Mutating a minibinder against a Sodalis ankyrin repeat protein

The target is an ankyrin repeat domain-containing protein from Sodalis, possibly just one domain of it.

Target sequence: MTIQILLNHNDIDINRGDQLGFTPLMRAAQGNHHAAIAELLTHPAIAINLRNISGMSALSLAVERGHTEAVQQLLSVAGVTIQQRDNAGRTPLTLAQHGRHPRIAALLERYAADAAVPR

Starting binder: SMSPALRREVRAIAREIDDWYRENPEYADPDLIPPAEDEDEEIDQLFVRLAVFLIKLQRKAAA

A model of the two together, with the target as the first chain:
Amino acid sequence: MTIQILLNHNDIDINRGDQLGFTPLMRAAQGNHHAAIAELLTHPAIAINLRNISGMSALSLAVERGHTEAVQQLLSVAGVTIQQRDNAGRTPLTLAQHGRHPRIAALLERYAADAAVPR
Amino acid sequence: SMSPALRREVRAIAREIDDWYRENPEYADPDLIPPAEDEDEEIDQLFVRLAVFLIKLQRKAAA
């Protein structure tokens, strides 16, 4: 899709996935591009919990790759889901444990404890 | 491994984005463009760059 085609549409579809279901946010999270993540998260229509063809969200991809900064950014977003299972039945926490990412596992456990407390 | 035609299109779009930021330096962030490790990553990074560029373009149009 060229820039000219995108300019002719009034609404930006920042949630459009590629052939593998990867959205821009998923690619930024997988690559630990924290400045791009920050900018994408400013868009009010950003869909934080979308899943690619493997059932992986942006959070799952950042966790799998051990990208602590991307994980922290994504966990700051209201409505982010940390219990979603991918197509292999893995949650973000099990991905962090299998990948031996103890800091990320701690972030996910802290987020789960905080989410259990009413605000 | 993208085709030669797709590579040319990717680079042309990247130049258009770079030109826009050159004309609109107040919207440029020096750490926003991710480094590419190989040609397959160039497509993924353009996808991210396009999304961020469109957000900034829409923000400018609303101002």
């Amino acid at each position: 899709m060229t820039i000219q085609i995108l300019l002719n549409h009034n609404d930006i579809d920042i949630n459009r996935g590629d052939q593998l279901g990867f959205t821009p946010l998923m690619r930024a999270a997988q690559g630990n591009h924290h400045a791009a993540i920050a900018e994408l998260l400013t868009h009010p229509a950003i869909a934080i919990n979308l899943r690619n063809i493997s059932g992986m969200s942006a959070l799952s991809l950042a966790v799998e790759r051990g990208h602590t900064e991307a994980v922290q950014q994504l966990l700051s977003v209201a409505g982010v889901t940390i219990q979603q299972r991918d197509n292999a039945g893995r949650t973000p926490l099990t991905l962090a444990q299998h990948g031996r990412h103890p800091r990320i596992a701690a972030l996910l456990e802290r987020y789960a404890a905080d989410a259990a407390v009413p605000r | 491994s993208m085709s030669p035609a797709l590579r040319r299109e990717v680079r042309a779009i990247a130049r258009e984005i770079d030109d826009w930021y050159r004309e609109n330096p107040e919207y440029a962030d020096p750490d926003l463009i991710p480094p590419a490790e190989d040609e397959d990553e160039e497509i993924d990074q353009l996808f991210v760059r396009l999304a961020v560029f469109l957000i900034k373009l829409q923000r400018k149009a609303a101002a």

All structures and changes in binding described here are computed, and none has been checked by experiment.

Mutant 1. What F47N and R59Y do together, basically, is sharply reduce predicted binding. In the binder's second helix, F47 lies against target T23 and P24, while R59 forms a salt bridge with target E39 and a hydrogen bond to T42. The mutant gives up both a nonpolar ring and a positive charge, and it cannot be placed reliably on the target. Either change could be responsible. The starting design remains the running best.

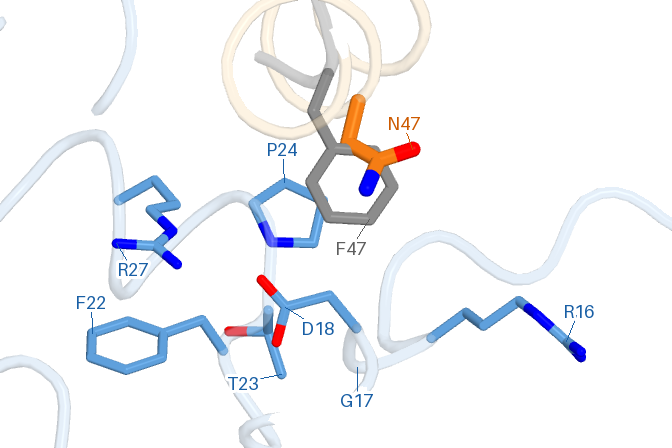
F47N near target T23, P24 and R27, with the old side chain in gray, the new one in orange and target residues in blue. The close-ups each come from a single predicted structure, whose polar contacts are dashed; some don't hold up in repeat predictions, and the text doesn't count them.

Mutant 2. The F47N/I55R variant's affinity for the target is estimated to be far lower than that of the running best. Binder I55, also in the second helix, rests on target I14, L40 and H43. A charged arginine is plausibly a poor match for that largely nonpolar patch, but F47N is present too and no dependable pose emerges, so the two effects cannot be separated.

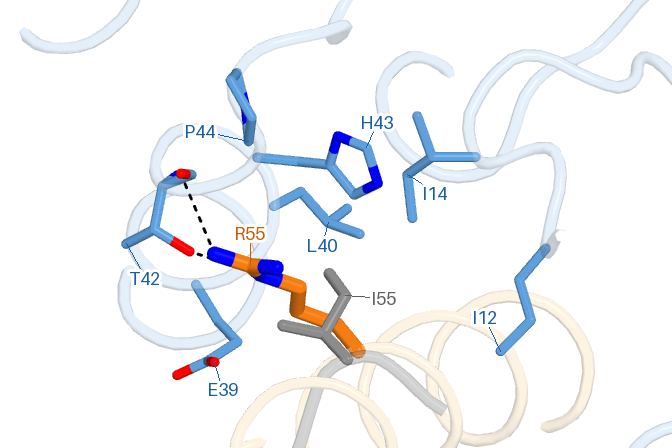
I55R near target I14, L40 and H43.

Mutant 3. Once D44N is introduced, the binder is predicted to bind much more weakly. D44, early in the second helix, lies against target R27 and forms a salt bridge with it, though it is also near the like-charged target D18. Asparagine keeps the size and removes the charge. Losing the bridge may matter in this starting design, but the mutant's placement is too uncertain to show that.

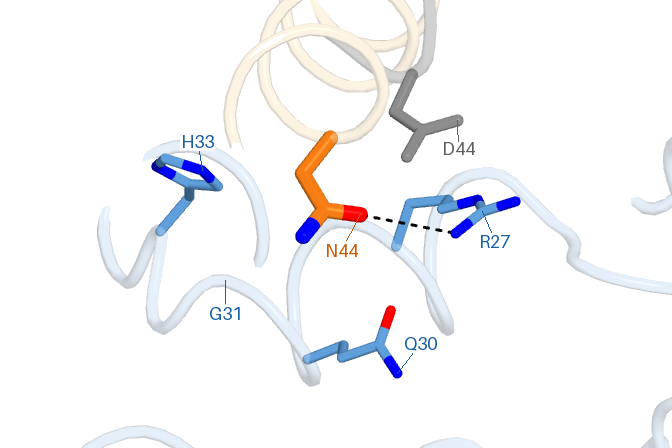
D44N near target R27, Q30 and H33.

Mutant 4. Following D40L, the binder is expected to bind far more weakly, again without a trustworthy pose. Binder D40 sits near the beginning of the second helix and has no consistent contact with the target, so the contacts do not explain the loss. An effect on the binder's own shape is possible.

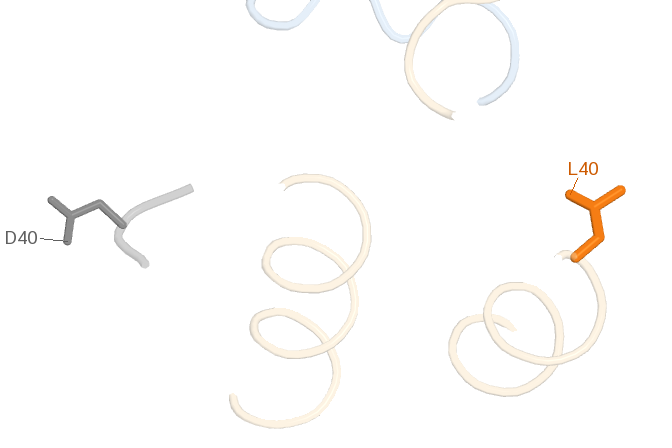
D40L laid onto the earlier design's pose, with no target residue close enough to be drawn.

Mutant 5. With I55M, the modelled binder holds the target much less firmly, and its position becomes uncertain. Methionine is still nonpolar, but it is longer and more flexible than isoleucine. The patch formed by target I14, L40 and H43 may favor a compact, branched shape. With every mutant so far losing its pose, however, the starting interface may simply be easy to upset.

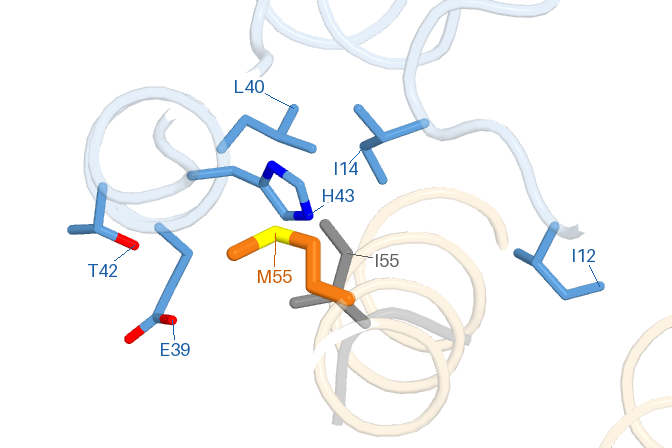
I55M near target I14, L40 and H43.

Mutant 6. Note on E16F and L50V: predicted binding goes up. In the binder's first helix, E16 touches target I3, and F16 extends that contact to L7. In the second helix, L50 grazes target I3 and L6, whereas V50 grazes only L6. Binder I17 and F53 leave target I3, and binder L57 leaves L7. An aromatic ring probably suits these nonpolar residues better than a carboxylate, though neither mutation is tested alone. Both carry forward in the new running best.

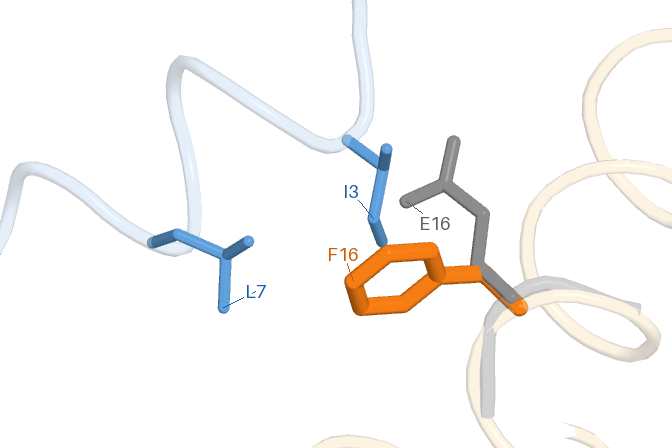
E16F with target I3 and L7.

Mutant 7. What P30R does, basically, is leave predicted binding about as it was. Neither proline nor arginine at this position in the binder's loop contacts the target consistently. Nearby, binder D29 comes against target A35 and close to the like-charged E39, while binder L32 leaves A35 and A36. Binder V52 also loses target L40. These shifts have little net effect, and P30 stays.

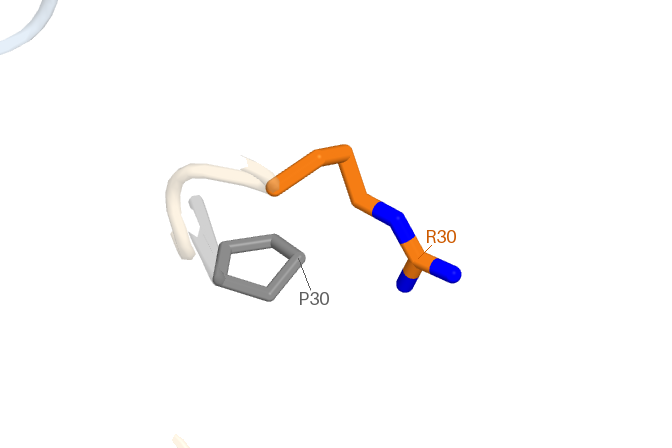
P30R, with no target residue close enough to be drawn.

Mutant 8. The D44N/A51G variant's affinity is estimated to be lower than that of the running best. Binder N44 still lies against target R27 but has no salt bridge. In the middle of the second helix, A51 rests on target P24, whereas G51 only brushes target I14 and L40. Glycine removes a methyl group from the interface and tends to loosen a helix. Either mutation could contribute, and neither is kept.

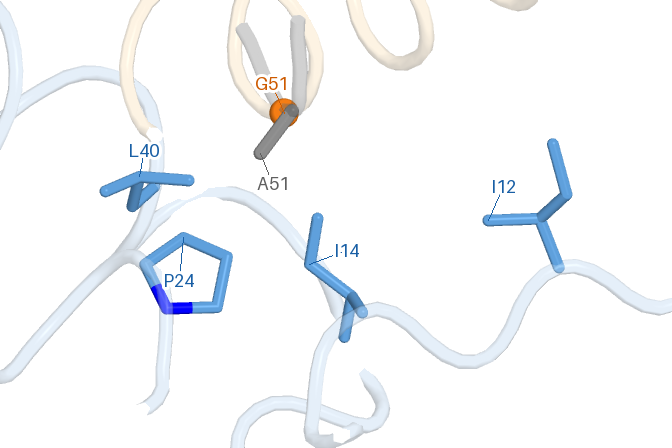
A51G near target I14, P24 and L40.

Mutant 9. Once Q58N is introduced, the binder is predicted to be neither a tighter nor a weaker binder. Q58, near the end of the binder's second helix, makes only glancing contact with target N10, I12 and H43. The shorter asparagine just reaches N10. Such light contacts apparently contribute little, and the running best keeps Q58.

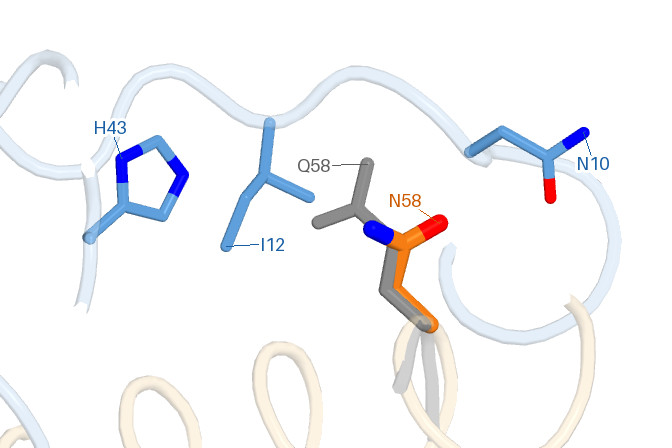
Q58N near target N10, I12 and H43.

Mutant 10. Following V48M, the binder is expected to bind far more weakly. V48, in the binder's second helix, sits against target R27 and A28. Methionine keeps those neighbors and also reaches target H33 and A36, yet the wider contact brings no benefit. A likely reading is that valine already fills the available space and a longer side chain crowds it.

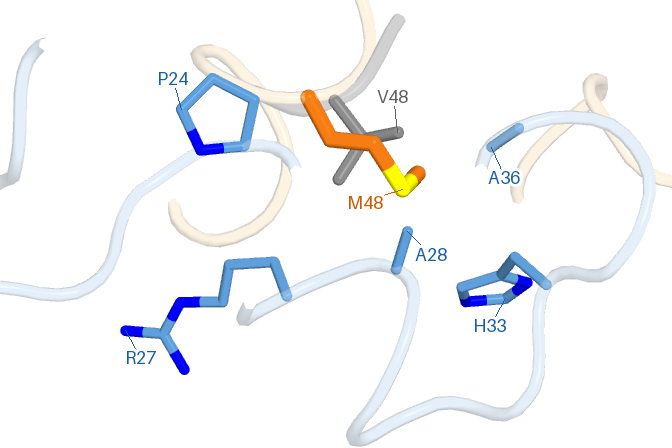
V48M with target R27, A28, H33 and A36.

Mutant 11. With I33E, the modelled binder holds the target less firmly. I33, in the binder's loop, leans on the target's H33, and glutamate fails to maintain that contact. A carboxylate may prefer water to the histidine's surface, especially in a stretch of the binder that is already acidic. I33 stays.

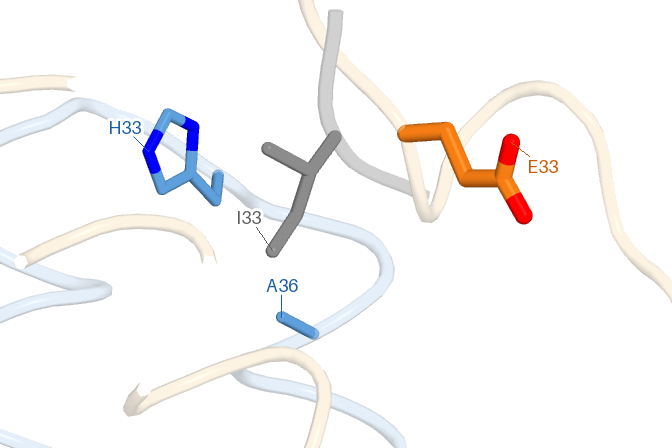
I33E near target H33 and A36.

Mutant 12. Note on L54Q: predicted binding goes up. Position 54 in the binder's second helix lies against target I12 both as leucine and as glutamine, so the contacts do not account for the gain. Glutamine may suit a partly exposed site, keeping its methylene groups on I12 and its amide in water. L54Q joins E16F and L50V in the running best.

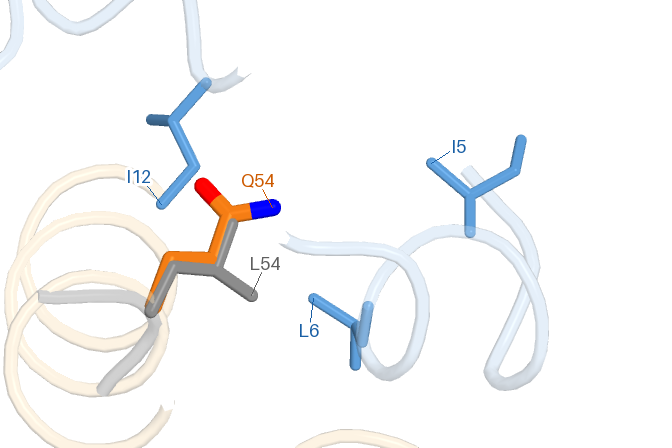
L54Q near target I5, L6 and I12.

Mutant 13. What D44N does in this background, basically, is leave predicted binding about unchanged. Binder N44 stays against target R27, losing both the salt bridge and the like-charge pairing with target D18. Binder E9 gains a hydrogen bond to the backbone of target M1. These changes may offset one another. The same mutation is very costly in mutant 3, so its effect depends on the rest of the binder. The result also casts suspicion on A51G in mutant 8, although that background lacks L54Q. D44 stays.

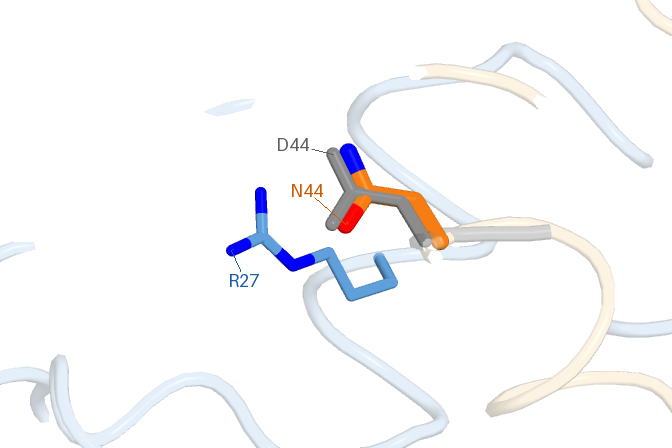
D44N with target R27.

Mutant 14. The I33Q variant's affinity is estimated to be close to that of the running best. Glutamine preserves the contact with target H33. Elsewhere in the loop, binder D29 moves against target A35 and near E39, and binder L32 leaves A35 and A36. Glutamine and glutamate are similar in size, which suggests that the trouble in mutant 11 is the negative charge. I33 is retained.

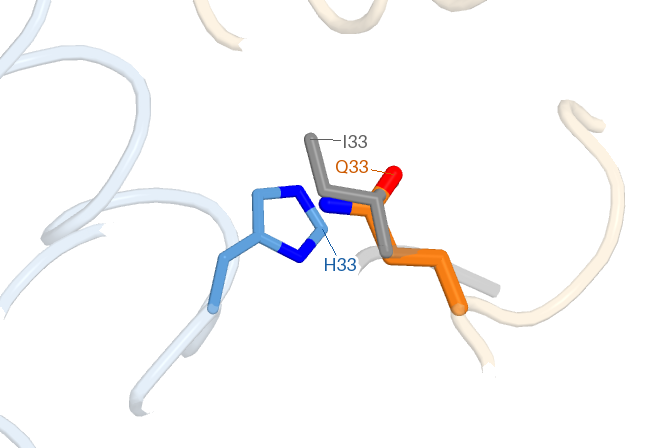
I33Q with target H33.

Mutant 15. Once R59Y is introduced, the binder is predicted to become a much weaker binder. Tyrosine still forms a hydrogen bond to target T42 but cannot replace the salt bridge with target E39. A new hydrogen bond from binder E9 to the backbone of target M1 does not make up for it. Tested alone here, the mutation points to the positive charge as R59's main contribution.

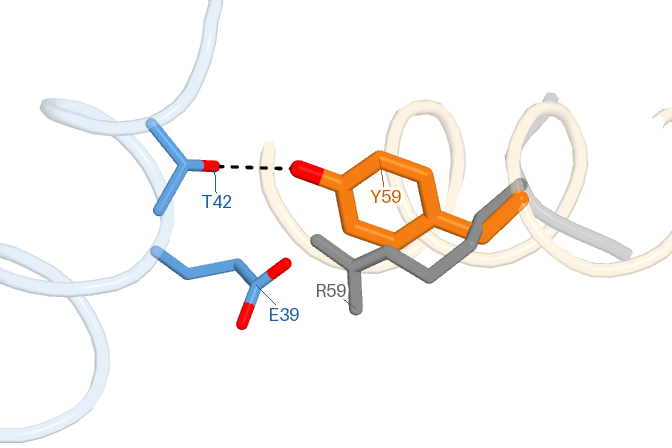
R59Y with target E39 and T42.

Mutant 16. Following V48F, the binder is expected to bind far more weakly. The ring spreads beyond target R27 and A28 to P24, H33 and A36. Meanwhile binder I33 loses target H33, binder F47 loses target R27, and binder L32 picks up target E39. As with methionine, extra bulk at position 48 seems to disrupt a close fit, here displacing neighboring contacts.

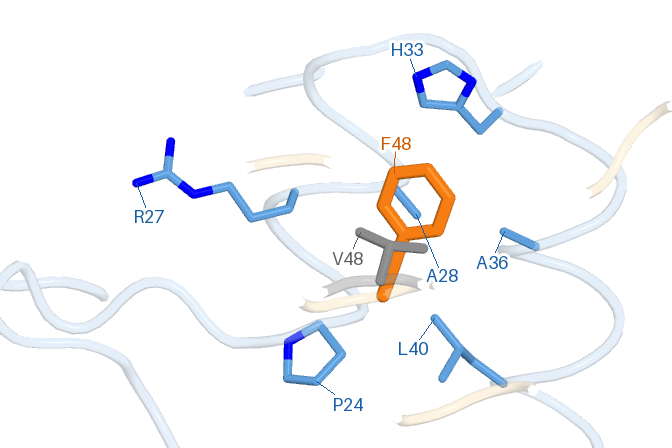
V48F with target P24, R27, A28, H33 and A36.

Mutant 17. With L32P, the modelled binder holds the target more firmly. L32, in the binder's loop, lies on target A35 and A36, whereas proline has no lasting contact with the target. The hydrogen bond from binder R59 to target T42 also disappears. The contacts do not explain the improvement, though proline may stiffen the loop in a helpful shape. L32P is carried into the running best.

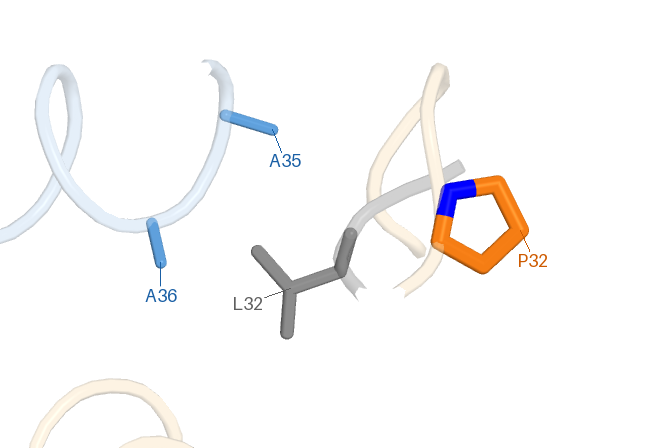
L32P near target A35 and A36.

Mutant 18. Note on Q45A and Q58E: predicted binding goes down. Both are in the binder's second helix. Q45 skims target H33, and alanine loses that light contact. Q58 now rests on target H9, while glutamate only grazes target N10 and H43. Since neutral asparagine is tolerated at 58 in an earlier background, the added charge is a possible cause, but Q45A cannot be ruled out. Neither is kept.

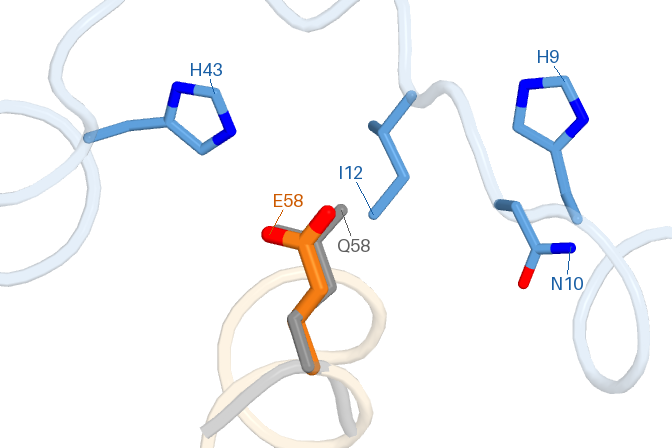
Q58E near target H9, N10 and H43.

Mutant 19. What I43L does, basically, is leave predicted binding where it was. Neither side chain at this position in the binder's second helix engages the target steadily, and the two are alike in size and nonpolar character. The running best keeps I43.

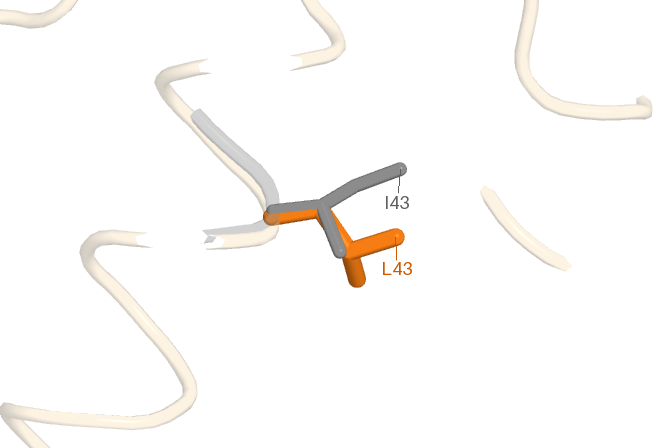
I43L, with no target residue close enough to be drawn.

The best design overall is mutant 17, which carries E16F, L32P, L50V and L54Q. It is predicted to bind far better than the starting design, and its interface is modelled with confidence.

Final binder: SMSPALRREVRAIARFIDDWYRENPEYADPDPIPPAEDEDEEIDQLFVRVAVFQIKLQRKAAA

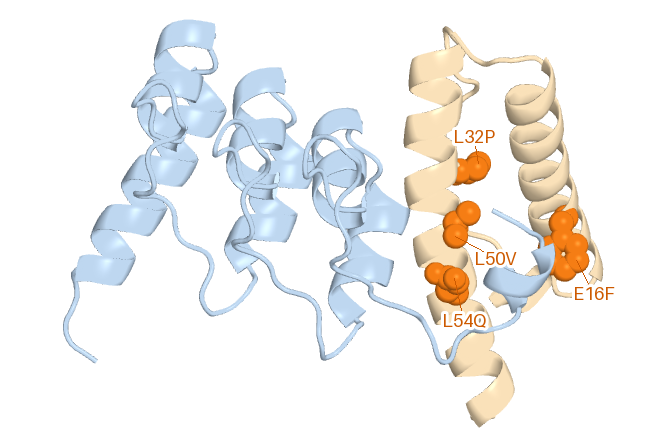
The final complex, with the target in pale blue, the binder in pale orange and side chains that differ from the start as orange spheres.

The predictions favor a binder whose second helix lays closely fitting nonpolar side chains along the target. Binder F47 covers target T23, P24 and R27, V48 meets R27 and A28, and A51 rests on P24. Binder V52 meets target A36, E39 and L40, and I55 lies on I14, L40 and H43. The clearest size limit is at 48, where valine is strongly preferred to methionine or phenylalanine. Isoleucine is favored over methionine at 55. The case for F47 and A51 is less direct, since they are only changed alongside other mutations.

Around this core, the predictions favor arginine at binder position 59 to pair with target E39, and glutamine over leucine at 54 beside target I12. Binder F16 and V50 are favored as a pair against target I3, L6 and L7. The binder's loop does best with proline at 32 and an uncharged residue at 33 next to target H33. The salt bridge from binder D44 to target R27 remains in the final design, though it appears dispensable in a later background.

The changes to avoid, on these predictions, are extra bulk at binder position 48, loss of the positive charge at 59 and a negative charge at 33, with more tentative warnings against glycine at 51 and glutamate at 58. Broader contact alone is a poor guide: the larger side chains at 48 touch more of the target and fare much worse, while proline at 32 touches less and fares better.